The target is a STAS/SEC14 domain-containing protein from Polyangium.

Target sequence: MSGGETRIGKHVVRLEPGDVLVMELRGKILPGEMKALAREADTRLLADGVVFVLCDIAEVTEFNQESRYELRDRPRKLPPHFVAYVGTPAPVRVVLDLIIRATSLITGAKIGHRFFDTRAAARAWFVEIRARSAPRASVTLGSVS

Starting minibinder sequence: MTREEAEELAREYLEELGRILASFLEHREKGLLNEEKVEEFHKQFFNVGFDYNDHAQKHFVDN

In silico complex, binder last:
């Protein structure tokens, strides 16, 4: 793995151990930056088998209108994955929850999402998901689907 | 804008989002959806939803 963090303006994207893509976003997100961020994330989801995205938006202050178009027009043929949003203000959380749920309903996209106050809580959620999805190794029957 | 005015506009955004979803669900029930219609509903919902997000960020988040 190329050790990597990618810096796009003030924003950082990196792949962490456990195949978690971390996106640390700060300030105003410009349209060219949004396009580059989306491309980096899509590459990891499509090519590298990444299933978990931790998106820290605590320091985001503004989405430029043209940035919204880049996010809106993002390809929807991504494989199923999970996104943890960290640091979303409570009033904005309600709206984002509606947008994400409705997008999944309208388009059929299979994106699990949840909001957290801390990265630690988000990572614990990913641990829970991995445990639920692990192959059954026990000789006893579980109730997990 | 007063807090009350901001809250009233937020309700108007929610009502518009609800109307878009209701129309989508009706089209689905009647078998009127295709890829083009789905994309149209998605874009409508996303655009209004982000206008609401911007409004909430500006008026309901302390900064």
């Amino acid at each position: 793995m190329s050790g990597g963090e990618t810096r796009i303006g003030k924003h950082v994207v990196r792949l962490e151990p456990g195949d978690v893509l971390v996106m640390e976003l700060r300030g105003k997100i410009l349209p060219g930056e949004m396009k580059a961020l989306a491309r980096e994330a899509d590459t990891r989801l499509l090519a590298d088998g990444v299933v978990f995205v931790l998106c820290d938006i605590a320091e985001v202050t503004e989405f430029n209108q043209e940035s919204r178009y880049e996010l809106r027009d993002r390809p929807r043929k991504l494989p199923p994955h999970f996104v943890a949003y960290v640091g979303t203000p409570a009033p904005v959380r309600v709206v984002l929850d509606l947008i994400i749920r409705a997008t999944s309903l309208i388009t059929g996209a299979k994106i699990g999402h949840r909001f957290f106050d801390t990265r630690a809580a988000a990572r614990a959620w990913f641990v829970e998901i991995r445990a639920r999805s692990a192959p059954r190794a026990s000789v006893t029957l579980g109730s997990v689907s | 804008m007063t807090r009350e005015e901001a809250e009233e506009l937020a309700r108007e955004y929610l009502e518009e989002l609800g109307r878009i979803l209701a129309s989508f669900l009706e089209h689905r029930e009647k078998g009127l959806l295709n890829e083009e219609k789905v994309e149209e509903f998605h874009k409508q919902f996303f655009n209004v939803g982000f206008d609401y997000n911007d409004h909430a960020q500006k008026h309901f988040v302390d900064n």

All structures and changes in binding described here are computed predictions, not measurements.

The binder edit Q57R ranks better than the starting design. Q57, on the binder's second helix, rests against target V92. Arginine keeps that contact, reaches target F63 and hydrogen-bonds to the backbone of target V60, so its length and donor groups probably help it anchor to this loop. Elsewhere, binder H42 gains contact with target R76, and binder F46 with target I99. This mutant becomes the working design.

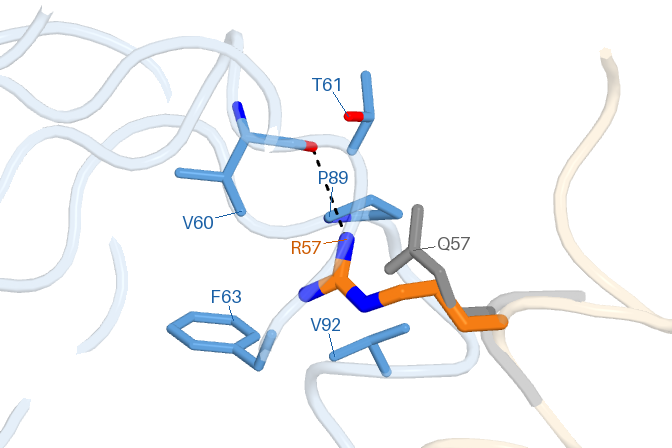
Q57R is shown with target V60, T61, F63, P89 and V92, with the old side chain in gray, the new one in orange and target residues in blue. In every panel, a dashed line is a polar contact in that particular model; the description keeps to bonds found in a majority of the models.

F60V is predicted to destabilize the complex strongly relative to the working design and is discarded. In the binder's C-terminal loop, both phenylalanine and valine touch target P91, but neighboring binder V61 loses target P89 in the mutant. Aromatic rings stack well on proline, and the smaller, branched valine may seat the loop less well.

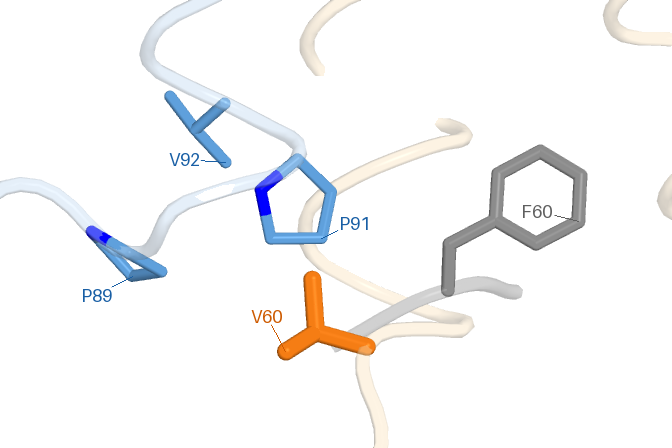
F60V is shown with target P89, P91 and V92.

With D51Y, predicted binding is sharply reduced, and the working design stands. D51, on helix 2, forms a salt bridge with target R68, which neutral tyrosine cannot do. Loss of the charge is a plausible cause, although the mutant's placement is too uncertain to assign new contacts.

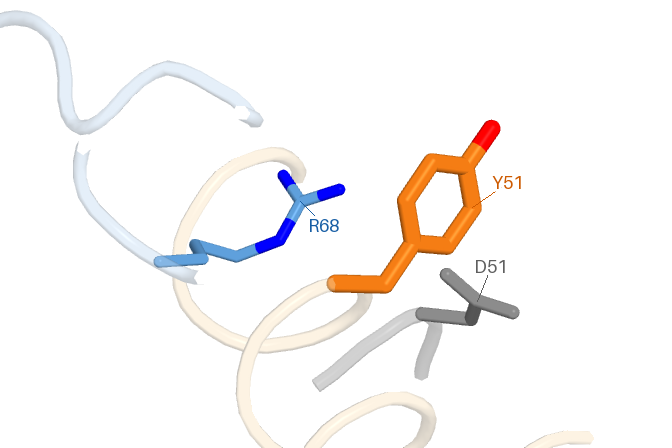
D51Y is shown with target R68.

L21T ranks far lower and is not kept. L21, on helix 1, only grazes target L105, and the mutant has no reliable modelled arrangement, so the contacts do not explain the drop. A small, polar, β-branched residue might disturb the binder's own helix or core.

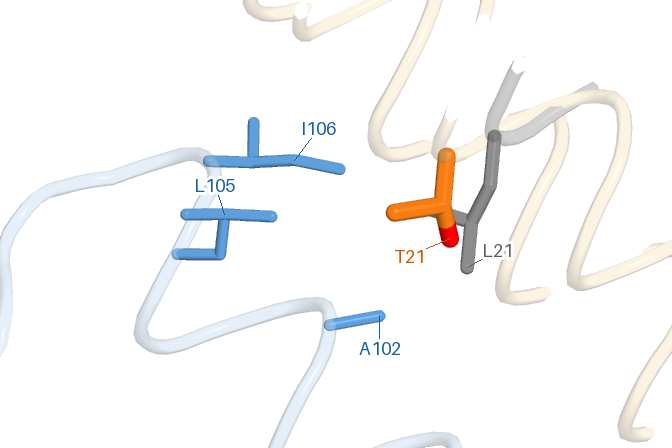
L21T is shown with target A102, L105 and I106.

The F46S mutant underperforms the working design in silico by a wide margin and is dropped. From the middle of helix 2, F46 lies against target L71 and I99 and alongside R68 and R72. Serine makes no consistent contact with the target, and binder H42 loses target R76. Removing the ring probably leaves a largely nonpolar patch uncovered.

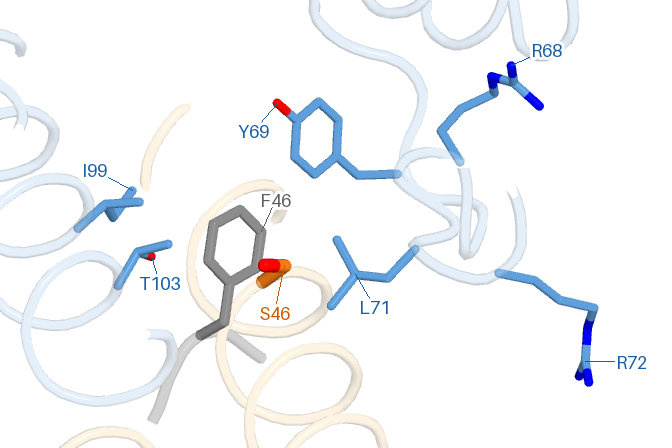
F46S is shown with target R68, Y69, L71, R72, I99 and T103.

H42A ranks far worse, so histidine stays. This helix 2 residue fits against target R72, R76, T103 and T107. A methyl group is presumably too small to span them, though the alanine mutant cannot be positioned on the target with confidence.

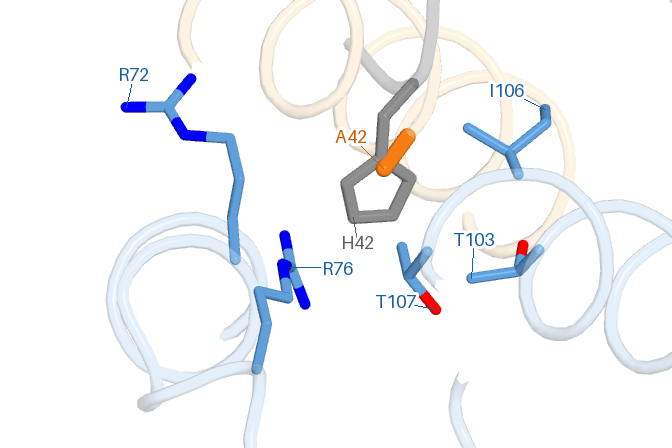
H42A is shown with target R72, R76, T103, I106 and T107.

Predicted binding is reduced for K43D, which is set aside. K43, on helix 2, leans on target R72 despite their shared positive charge. Aspartate keeps the contact and forms a salt bridge, and binder E39 no longer lies near the like-charged target D73. Both changes look favorable, while binder H42 loses target R76, so the contacts give no clear explanation. An attractive charge pair alone does not ensure a better rank.

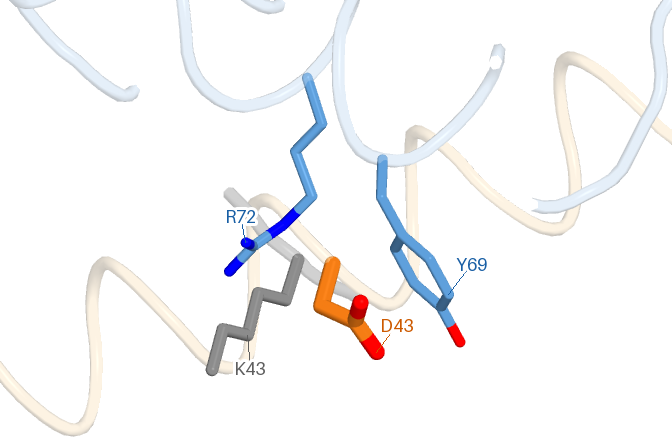
K43D is shown with target Y69 and R72.

H42N is predicted to destabilize the complex greatly and is rejected. Asparagine retains target T107 but gives up R72, R76 and T103, and a new contact between binder F45 and target I99 does not compensate. Together with the alanine result, this suggests that the position needs the size and shape of the histidine ring, beyond simple polarity.

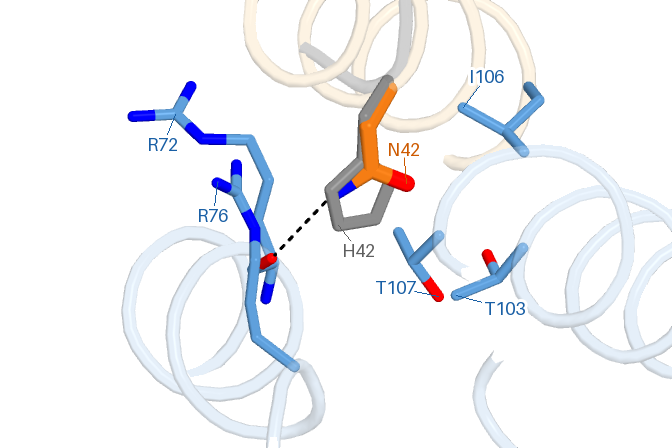
H42N is shown with target R72, R76, T103, I106 and T107.

D51N ranks far lower than the working design, which keeps its aspartate. Asparagine is nearly the same size but neutral, and the salt bridge with target R68 gives way to a glancing contact. Since tyrosine also fares poorly here, the negative charge is the likely requirement.

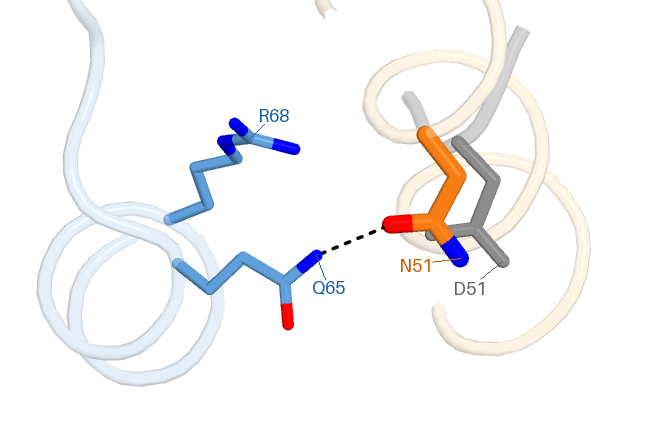
D51N is shown with target Q65 and R68.

The double mutant K43N/F60Y underperforms in silico, and neither edit is adopted. Binder N43 stays against target R72 and replaces the like-charge pairing with a hydrogen bond, while binder Y60 meets target P91 as phenylalanine does. Binder E39 is no longer close to target D73, but target R76 loses both its salt bridge with E39 and its contact with binder H42. These losses may outweigh the gains, though the cost cannot be assigned to either edit.

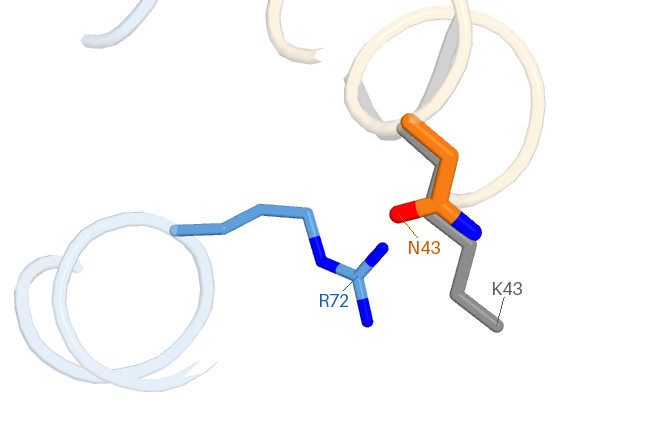
K43N is shown with target R72.

For F60W, predicted binding is greatly reduced, and the working design is retained. The mutant yields no dependable structure of the complex, so it is unclear whether tryptophan preserves the contact with target P91. With both a smaller and a larger residue ranking poorly, this loop position appears sensitive to size and shape.

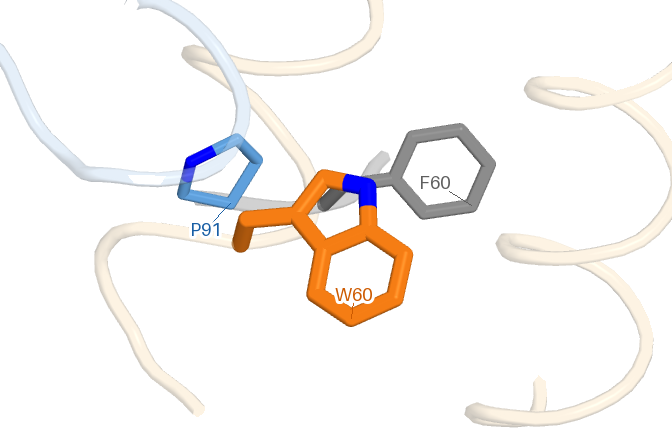
F60W is shown with target P91.

K43Y/R57M ranks far worse and is not carried forward. Binder Y43 keeps target R72, without the like charge, and adds target Y69. Binder M57 has no lasting target contact, giving up arginine's hydrogen bond to target V60 and its packing with F63 and V92. Binder H42 and F50 also lose target R76 and L71, respectively. Loss of the arginine anchor would fit the Q57R result, but this mutant does not separate the edits.

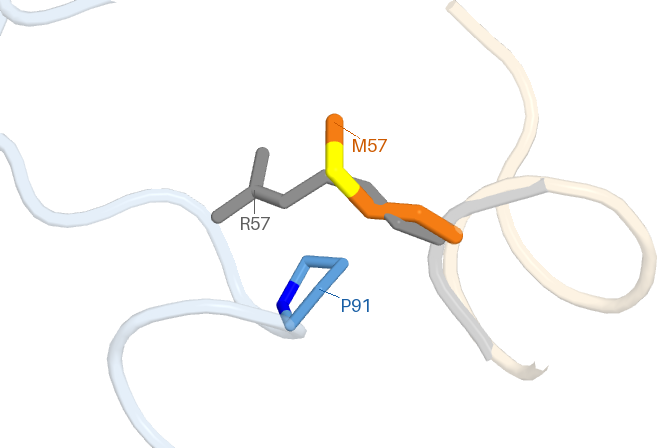
R57M is shown with target P91, with the old binder superimposed on the new pose.

F24L is predicted to destabilize the complex markedly, and phenylalanine remains. F24 reaches from helix 1 to target L105 and I106, whereas the leucine mutant's position is unresolved. Leucine is also hydrophobic, so the ring's broad surface may be what matters, either against the target or within the binder.

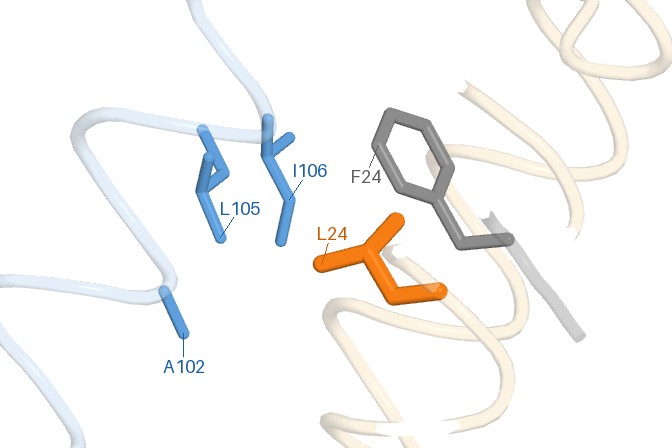
F24L is shown with target A102, L105 and I106.

N47D is predicted to stabilize the complex and joins the working design. N47, on helix 2, hydrogen-bonds to target R72. Aspartate forms salt bridges with target R68 and R72, plus a backbone hydrogen bond with R68. Placing a negative charge between these arginines appears to outweigh the packing lost between binder H42, F45 and F50 and target R76, L98 and L71, respectively.

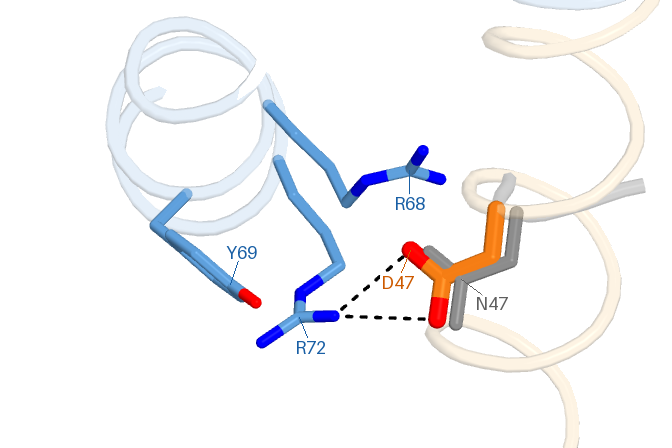
N47D is shown with target R68, Y69 and R72.

V38I/F45Y outperforms the working design in silico, and both edits are carried forward. These helix 2 positions keep their partners: binder I38 touches target I106, and binder Y45 covers target A102 and I106. Binder E35 also gains a salt bridge with target R76. Slightly larger side chains may fill this part of the interface better, but neither edit can be credited alone.

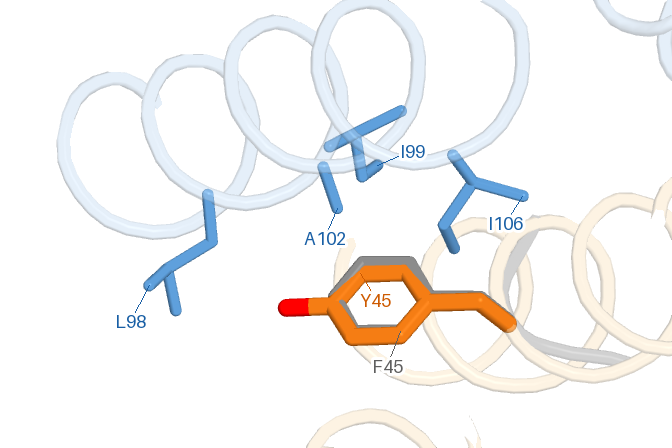
F45Y is shown with target L98, I99, A102 and I106.

Y52F leaves predicted binding essentially unchanged, and the working design keeps tyrosine. Either ring at this helix 2 position sits against target V95, suggesting that the hydroxyl contributes little.

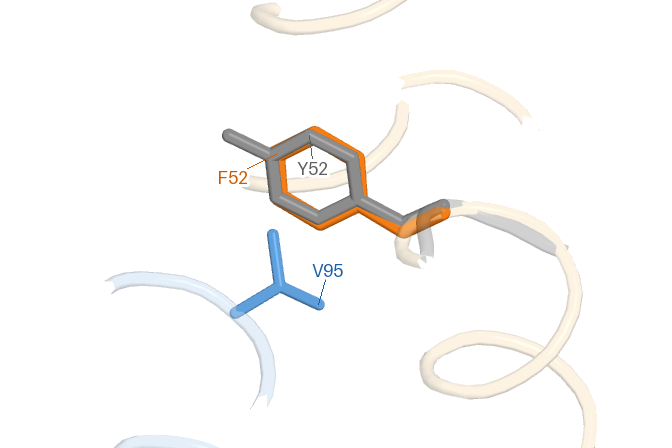
Y52F is shown with target V95.

The best design overall carries V38I/F45Y/N47D/Q57R. It ranks far higher than the starting design, and its interface is predicted with confidence.

Final sequence: MTREEAEELAREYLEELGRILASFLEHREKGLLNEEKIEEFHKQYFDVGFDYNDHARKHFVDN

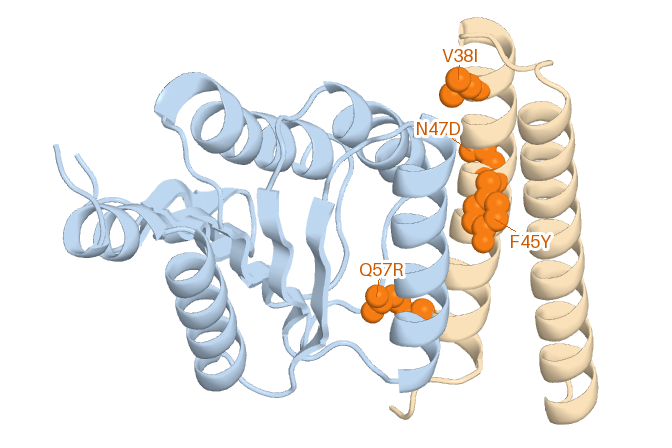
The whole final complex is shown with the target in pale blue, the binder in pale orange and the side chains that differ from the start as orange spheres.

Against this target, the predictions favor a binder that covers the nonpolar helical surface with rings. Binder F24 lies on target L105 and I106, binder F46 on target L71 and I99, and binder H42 spans target R72, T103 and T107. Binder I38 and Y45 are favored as a pair beside target I106, and position 52 accepts tyrosine or phenylalanine. Toward the binder's C-terminus, the predictions favor arginine at 57, reaching the backbone of target V60, and phenylalanine at 60, against target P91.

They also favor aspartates at binder positions 47 and 51, the former paired with target R68 and R72 and the latter with R68. Binder E35 and E39 pair with target R76, and binder F50 meets target F63, S67 and R68, although no mutant tests these positions. The changes to avoid, by prediction, are shrinking binder F24, H42 or F46, replacing L21 with threonine, neutralizing D51, and putting valine or tryptophan at 60. Acidic residues do not help beside every arginine: at binder position 43, lysine ranks above aspartate despite its proximity to target R72.